Student: The target is a helix-turn-helix transcriptional regulator from Actinomycetes: MPVSPDLSAPTVDLHTAADVLGIGRSTAYKLASAGDFPAKVIRAGRRYRVVSADLRRLISVDDAA

The starting antibody Fv, numbered sequentially along each chain, is: VH: QVQLVQSGAEVKKPGSSVKVSCKASGGTFGEDAVSWVRQAPGQGLEWMGWIIASFDKINYAQKFQGRVIITADESSNTAYMELNSLKSEDTAVYYCAKDGELRDPYNPDDITYAMAIWGQGTMVTVSS VL: DIVLTQTPLSLPVSLGDQASISCRSSQSLLHSNGNTYLHWYLQKPGQSPKLLIYKVSNRASGVPDRFSGSGSGTDFTLKISRVEAEDLGVYFCSQDLNPNAPTFGAGTKLELK

Backbone model:
């Protein structure tokens, strides 16, 4: 049975965050690298990771609708 | 763990092109960058570019811009580097290197990525 | 591009010696996020480079504790407390402060006297 993404870790990879927010992968990378991603992003080498608490906050606002 | 296996040695004439392959086994590239790094005989390491296949993002070193083409095929877990207009000074071992995840054992939430996984190298010899 | 200058280029040692290798960067490798993006690789004869130290002082998995890294800003040092035969080879420092433009130092060859 498919489950919601696990956001309990402090950060998640950019693919996961993009999927959760409904953002295309190319757009997600562009936003993350420019500092414009909707949730807080941490640079980890050549990868960007998304702060889970920030992502959960955004999902919670969406669910309120 | 992921291993990178590169195509075999090549002997080329000046003005020709070479395409080196780098296949991941025991896993996929995921979101990781795959870099190409070369080493002329007795010399140091020179970064040529990287690709993040899952994001269609490619960056080239300025020195190689216009001569190098880096591609990847996610379905075959293979990255490629093509170097055009070969010169004798392009004689080198060409490595692919994938970023690997690095975690502090005392602080496992502190995650970084660096070129931790290297292919065995491909010797390319350019001679008239 | 950020230039990394290693000294010495050749370091002859006896087994059991302490060895010290310097890497100097043309600009600070400290990022606004608090990380310093300086790494060390060892290339043993006939082998691919192997990541040794990342972010100045963190040992990669399986790297013995006789290897230590230190430094900040533009000046960095790799130390080997007691050189063993398996430590011989070429040591490279590397930076990726800008992930789109990584560079390497020229290398330091650790070799027997």
């Amino acid at each position: 049975m498919p489950v919601s993404p696990d956001l309990s870790a402090p950060t998640v990879d950019l693919h996961t965050a993009a999927d959760v927010l409904g953002i295309g992968r190319s757009t997600a990378y562009k936003l993350a690298s420019a500092g414009d991603f909707p949730a807080k992003v941490i640079r980890a080498g050549r990868r960007y990771r998304v702060v889970s608490a920030d992502l959960r906050r955004l999902i919670s606002v969406d669910d309120a609708a | 763990q992921v291993q990178l296996v590169q195509s075999g040695a090549e002997v080329k004439k000046p003005g020709s092109s070479v395409k080196v392959s780098c296949k991941a086994s025991g896993g996929t590239f995921g979101e990781d960058a795959v870099s190409w790094v070369r080493q002329a005989p007795g010399q140091g390491l020179e970064w040529m570019g990287w690709i993040i296949a899952s994001f269609d993002k490619i960056n080239y070193a300025q020195k190689f811009q216009g001569r190098v083409i880096i591609t990847a095929d996610e379905s075959s877990n293979t990255a490629y580097m093509e170097l055009n207009s070969l010169k004798s000074e392009d004689t080198a071992v060409y490595y692919c290197a994938k970023d690997g995840e690095l975690r502090d054992p005392y602080n496992p939430d502190d995650i970084t990525y660096a070129m931790a996984i290297w292919g065995q190298g491909t010797m390319v010899t350019v001679s008239s | 591009d950020i230039v990394l200058t290693q000294t010495p280029l050749s370091l002859p040692v006896s087994l059991g010696d302490q060895a010290s290798i310097s890497c100097r960067s043309s600009q600070s490798l400290l990022h606004s996020n608090g990380n310093t993006y300086l790494h060390w690789y060892l290339q043993k004869p006939g082998q691919s480079p192997k990541l040794l130290i990342y972010k100045v002082s963190n040992r990669a998995s399986g790297v013995p504790d006789r290897f230590s890294g230190s430094g900040s800003g533009t000046d960095f040092t790799l130390k080997i407390s007691r050189v063993e035969a398996e430590d011989l080879g070429v040591y490279f420092c590397s930076q990726d402060l800008n992930p789109n433009a990584p560079t390497f130092g020229a290398g330091t060859k650790l070799e027997l006297k």

Tutor: Every structure and outcome here is a computed prediction, with nothing measured at the bench.

Student: What happens with D to E at heavy position 32 and L to E at light position 97?

Tutor: Heavy D32 forms a salt bridge with target R47, and light L97's backbone hydrogen-bonds to target R43. The pair is predicted to be damaging, with no reliable pose. Extra negative charge near arginines is apparently not enough.

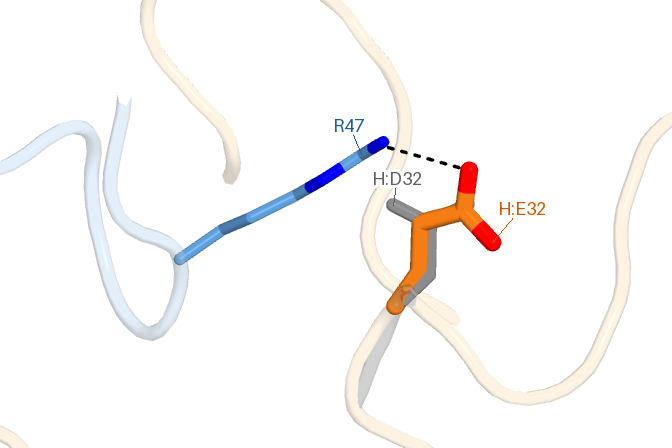
D to E at heavy position 32 beside target R47, with the old side chain gray, the new orange and the target blue. These views use one predicted model apiece and draw its polar contacts as dashes; some don't hold up in repeat predictions, and the text doesn't count them.

Student: And D to L at heavy position 32, with F to Y at heavy position 55?

Tutor: Heavy D32 pairs with target R47, while heavy F55 nestles against target L14, H15, R25 and Y29. This underperforms in silico and docks uncertainly. Leucine cannot keep the salt bridge, which may contribute.

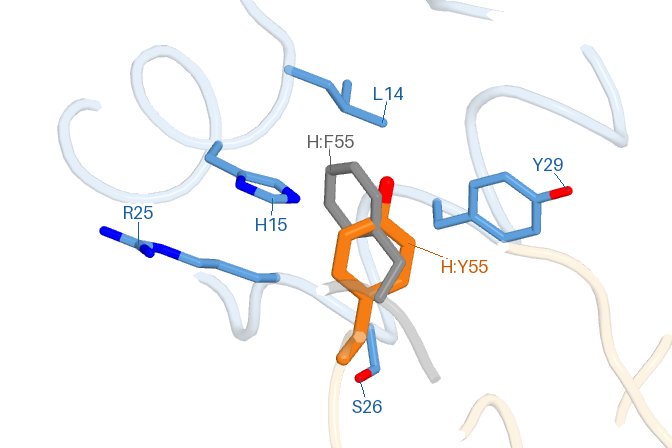
F to Y at heavy position 55, among target L14, H15, R25 and Y29.

Student: Suppose F to Y at heavy position 55 accompanies M to P at heavy position 115?

Tutor: Heavy F55 occupies that same patch, and heavy M115 grazes target R46. The combination is predicted to be harmful, leaving placement unclear. Two setbacks cast suspicion on tyrosine's hydroxyl, though neither isolates it.

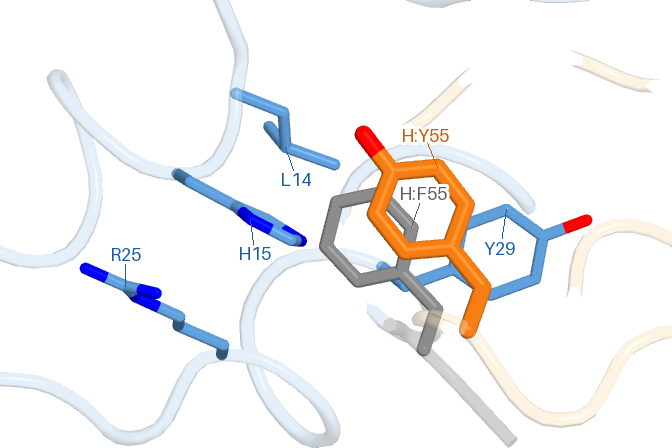
F to Y at heavy position 55, with target L14, H15, R25 and Y29.

Student: What about D to N at heavy position 99 and M to L at heavy position 115?

Tutor: Both face target R46, heavy D99 through a salt bridge. The substitutions are predicted to diminish binding. No dependable pose emerges, perhaps because asparagine keeps aspartate's shape without its charge.

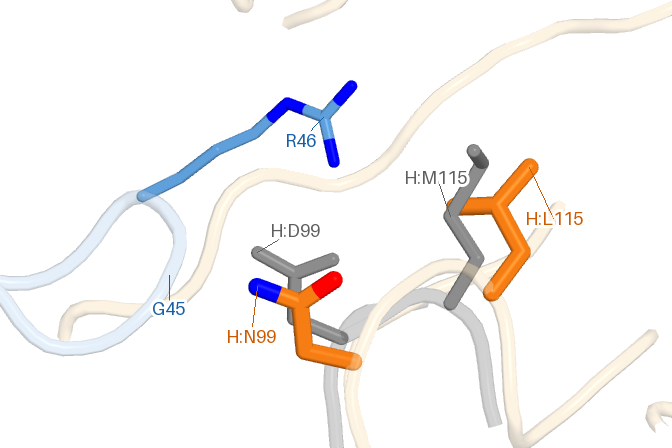
D to N at heavy position 99 and M to L at 115, near target G45 and R46.

Student: Y to F at heavy position 113, plus M to D at heavy position 115?

Tutor: Heavy Y113 rests on target A44 and R47 and hydrogen-bonds to R49; heavy M115 brushes target R46. The variant underperforms in silico, without a settled pose. Losing the hydroxyl or burying an acid could be responsible.

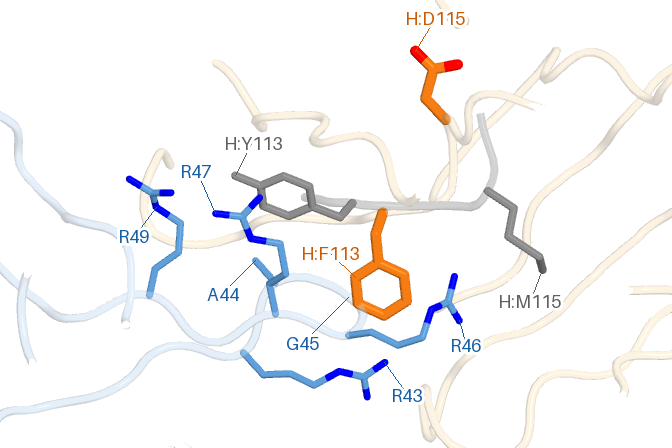
Y to F at heavy position 113 and M to D at 115, overlaid on the earlier pose near target R46, R47 and R49.

Student: How about D to L at heavy position 99 and Y to R at light position 37?

Tutor: Heavy D99 pairs with target R46, and light Y37 leans on target R43. This is predicted to be damaging. Docking is uncertain, but both changes plausibly make the binder less welcoming to arginines.

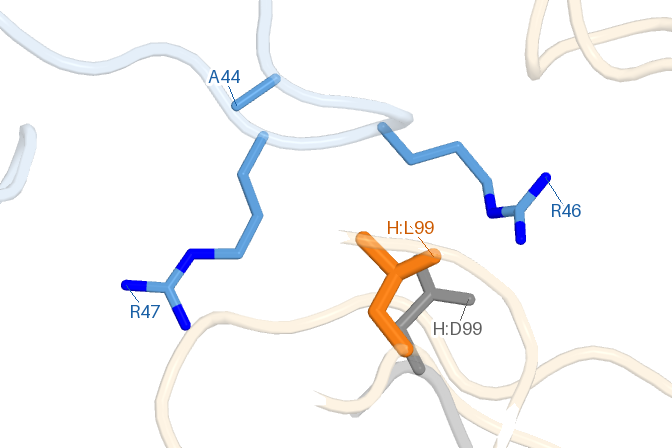
D to L at heavy position 99, overlaid on the earlier pose near target A44, R46 and R47.

Student: And I to K at heavy position 52, with L to V at light position 97?

Tutor: Heavy I52 touches target Y29, and light L97's backbone bonds to target R43. The pair is predicted to boost binding greatly and becomes the working design. Both contacts survive, and heavy K52 adds a hydrogen bond to target R46's backbone. Lysine may suit this spot because its carbon stem can pack while its tip donates a bond, though the round doesn't isolate it.

Elsewhere, heavy E31 reaches target L14, heavy S35 bonds to target R46, and heavy F55's backbone bonds to target S26. Target R46 loses packing with heavy A33, heavy W50 and light P99.

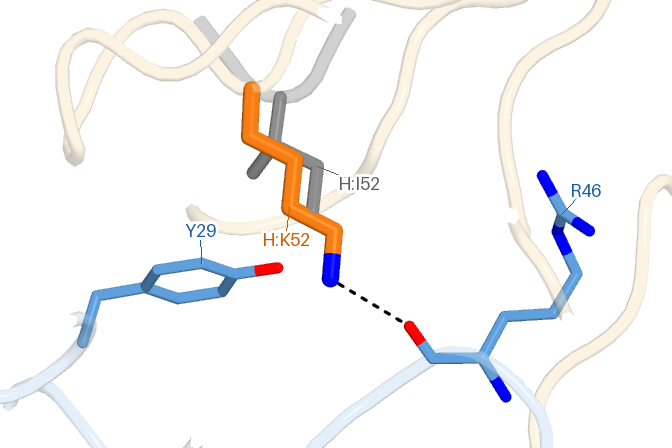
I to K at heavy position 52, with target Y29 and R46.

Student: What of Y to W at heavy position 113 and D to S at light position 96?

Tutor: Besides its side-chain contacts, heavy Y113 pairs backbones with target A44 and R46; light D96 forms a salt bridge with target R46. The change is predicted to be very harmful, with no trustworthy pose. A bulkier ring or the missing charge might explain it.

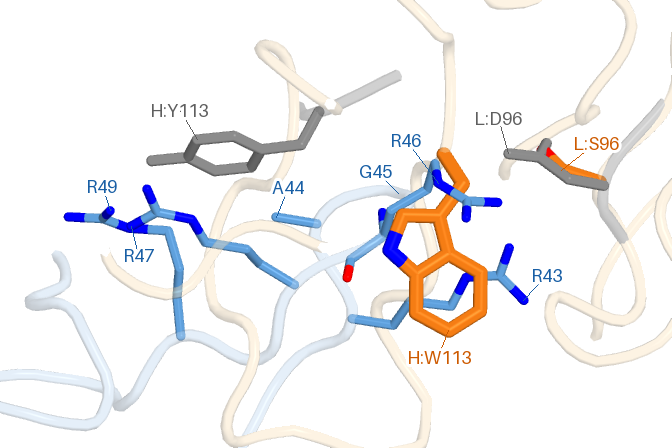
Y to W at heavy position 113 and D to S at light position 96, overlaid on the earlier pose near target R43, R46 and R49.

Student: W to D at heavy position 50, with D to P at heavy position 99?

Tutor: Heavy W50 now only skims target Y29 and R46, while heavy D99 holds that arginine. This underperforms badly in silico. Placement is unresolved, but the new acid seemingly cannot make up for the old, and proline may distort the loop.

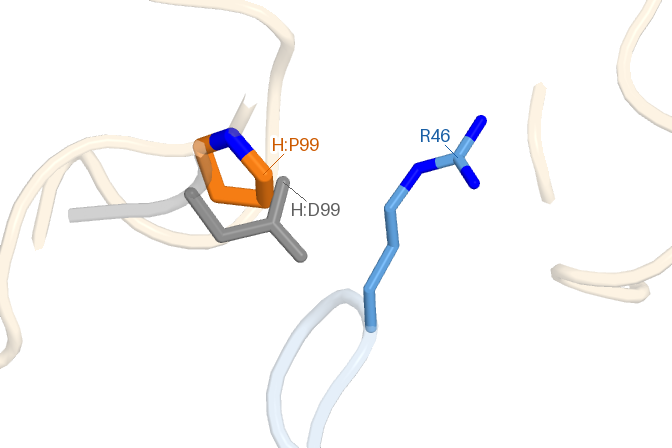
D to P at heavy position 99, beside target R46.

Student: And E to N at heavy position 31, plus M to L at heavy position 115?

Tutor: Heavy E31 bonds to the backbone of target L14 and H15, close to the like-charged D13; heavy M115 now lies against target R46. The pair is predicted to be severely damaging and docks unreliably. Lost bonds or packing may outweigh any relief from repulsion.

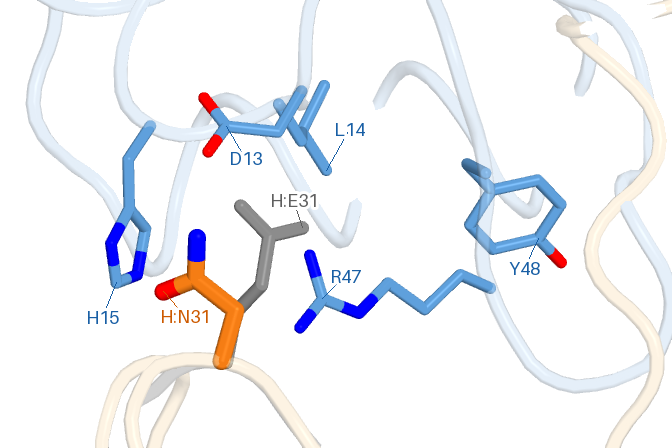
E to N at heavy position 31, overlaid on the earlier pose near target D13, L14 and H15.

Student: What about K to I at heavy position 52 and P to L at light position 99?

Tutor: Heavy K52 contacts target Y29 and R46's backbone; light P99 touches target R43. These are predicted to diminish binding sharply. Light L99 reaches target R43 and R46, but heavy I52 keeps only target Y29, and bonds to target L14 and S26 disappear. That suggests lysine's polar tip matters.

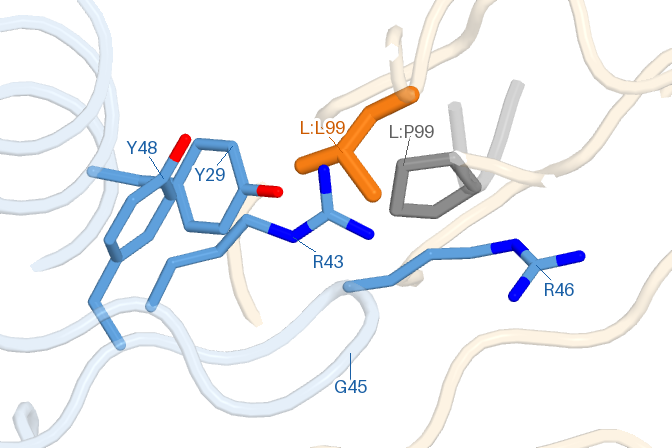
P to L at light position 99, near target R43, R46 and Y48.

Student: T to N at heavy position 112, with Y to D at heavy position 113?

Tutor: Heavy T112 bonds to target G45's backbone, and heavy Y113 lies along target A44, R46, R47 and R49. The variant heavily underperforms in silico, with no clear pose. Aspartate probably cannot replace the ring's packing, though either substitution could contribute.

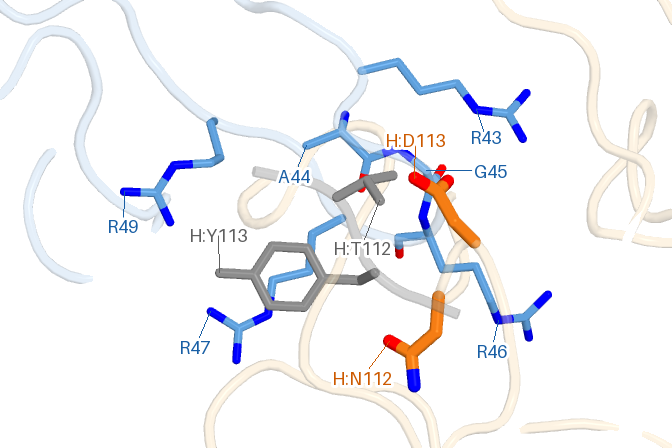
T to N at heavy position 112 and Y to D at 113, overlaid on the earlier pose near target A44, G45 and R47.

Student: How do D to T at heavy position 109 and P to H at light position 99 fare?

Tutor: Heavy D109 touches target P10, and light P99 meets target R43. They are predicted to be very harmful together. Heavy T109 makes no lasting contact and the bond to target S26 goes, yet light H99 adds target R46 and heavy K52 bonds to target Y29. These contacts don't explain so large a drop.

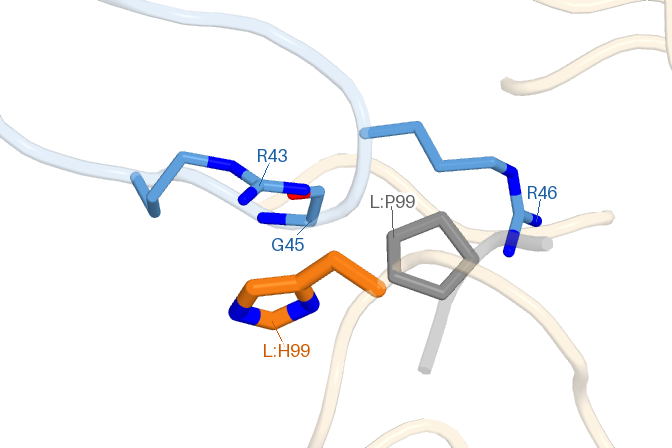
P to H at light position 99, with target R43, G45 and R46.

Student: And D to K at heavy position 99, with P to V at light position 99?

Tutor: The originals contact target R46 and R43, respectively. This is predicted to be strongly damaging. No convincing pose results, plausibly because lysine confronts target R46 with a like charge.

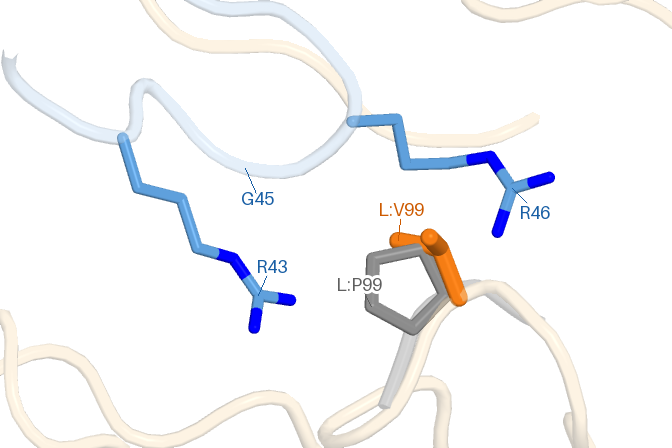
P to V at light position 99, overlaid on the earlier pose near target R43, G45 and R46.

Student: F to I at heavy position 55, plus N to R at light position 33?

Tutor: Heavy F55 sits against the target's helices, and light N33 just reaches target R43. The pair is predicted to diminish binding greatly, leaving the pose in doubt. Isoleucine may fill the patch poorly, and the arginines may repel.

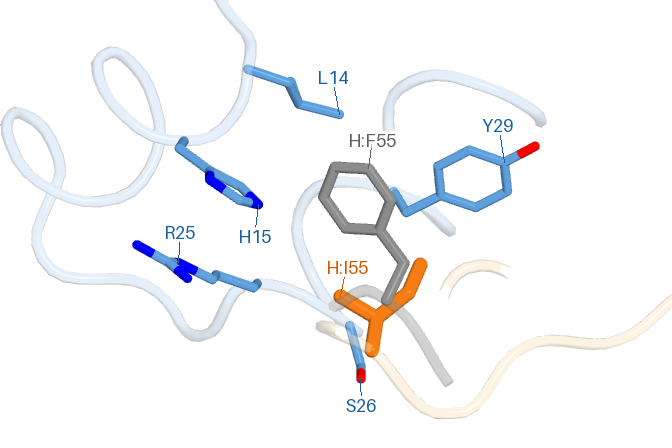
F to I at heavy position 55, overlaid on the earlier pose near target L14, H15, R25 and Y29.

Student: What about E to D at heavy position 31 and T to V at heavy position 112?

Tutor: Both bond to target backbone, the first at L14 and H15, the second at G45. This underperforms by a wide margin in silico and lacks a dependable pose. Aspartate may fall short, and valine has no hydroxyl.

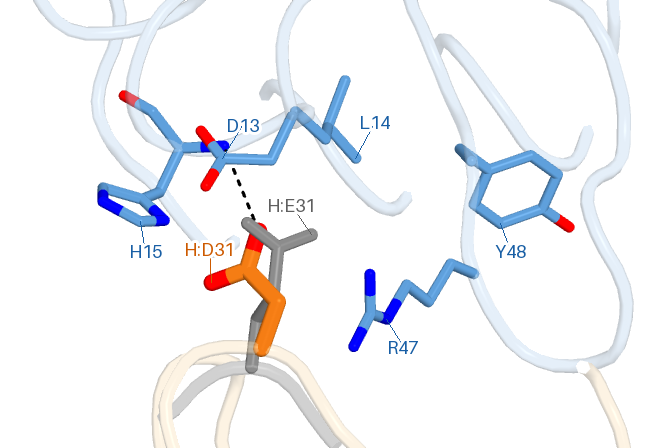
E to D at heavy position 31, near target D13, L14, H15 and R47.

Student: F to T at heavy position 55, with Y to Q at light position 37?

Tutor: Heavy F55 covers the helical patch, and light Y37 covers target R43 and G45. Replacing both is predicted to be highly damaging. Docking becomes uncertain, perhaps because two broad aromatic surfaces are gone.

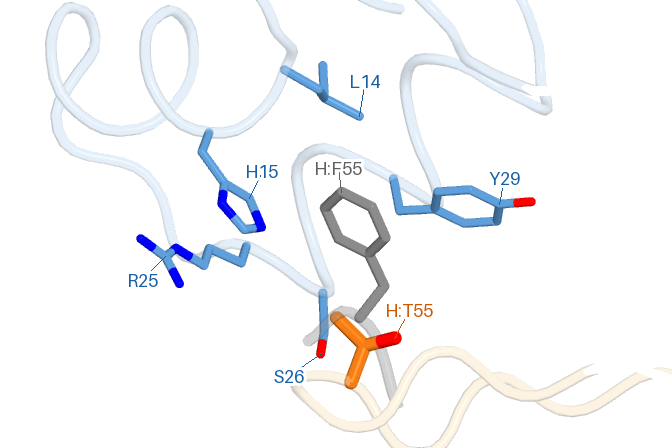
F to T at heavy position 55, overlaid on the earlier pose near target L14, H15, R25 and Y29.

Student: And P to L at both light positions 99 and 102?

Tutor: Light P99 touches target R43, while light P102 has no consistent contact. The pair outperforms the working design in silico and is kept. Light L99 meets target R43, R46 and Y48, light L102 meets target R46, and light D96 gains a salt bridge to target R43. The bonds from heavy S35 and F55 go, as does light D96's packing against target R46.

The leucines probably enclose the arginines' carbon stems better. Light L99 also appeared in the setback that removed heavy K52, so it guarantees nothing alone.

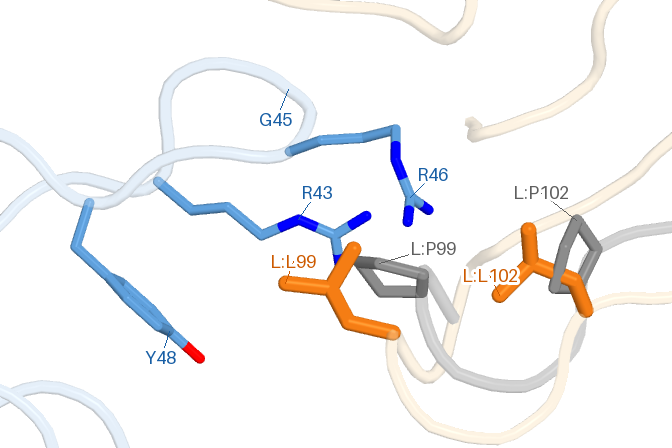
P to L at light positions 99 and 102, with target R43, R46 and Y48.

Student: Which design is best overall?

Tutor: The one carrying heavy K52 with light V97, L99 and L102, which is confidently modelled and far outperforms the start in silico: VH: QVQLVQSGAEVKKPGSSVKVSCKASGGTFGEDAVSWVRQAPGQGLEWMGWIKASFDKINYAQKFQGRVIITADESSNTAYMELNSLKSEDTAVYYCAKDGELRDPYNPDDITYAMAIWGQGTMVTVSS VL: DIVLTQTPLSLPVSLGDQASISCRSSQSLLHSNGNTYLHWYLQKPGQSPKLLIYKVSNRASGVPDRFSGSGSGTDFTLKISRVEAEDLGVYFCSQDVNLNALTFGAGTKLELK

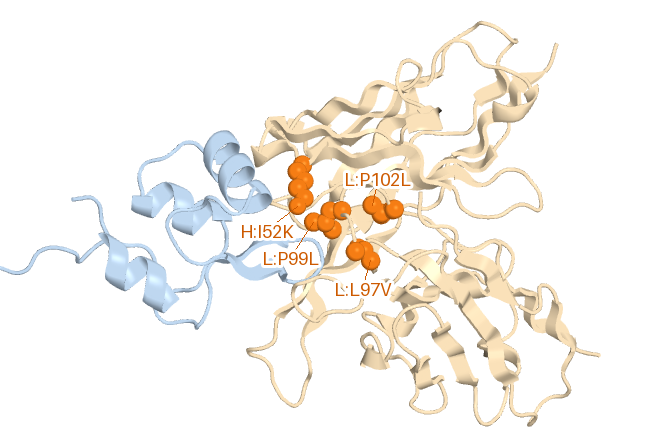
The final complex, with the target pale blue, the binder pale orange and changed side chains as orange spheres.

Student: What does this target want from a binder?

Tutor: The predictions favor well-placed acids facing its arginines: heavy D32 at target R47, heavy D99 at target R46, and light D96 at target R43 and R46, with leucines alongside at light positions 99 and 102. They favor aromatic packing from heavy F55, heavy Y113 and light Y37, and hydrogen bonds to target backbone from heavy E31, K52 and T112.

They discourage removing those acids, adding positive charge at heavy position 99 or light positions 33 and 37, and altering those rings, even conservatively. Since the substitutions come in pairs, each single-position preference remains an inference.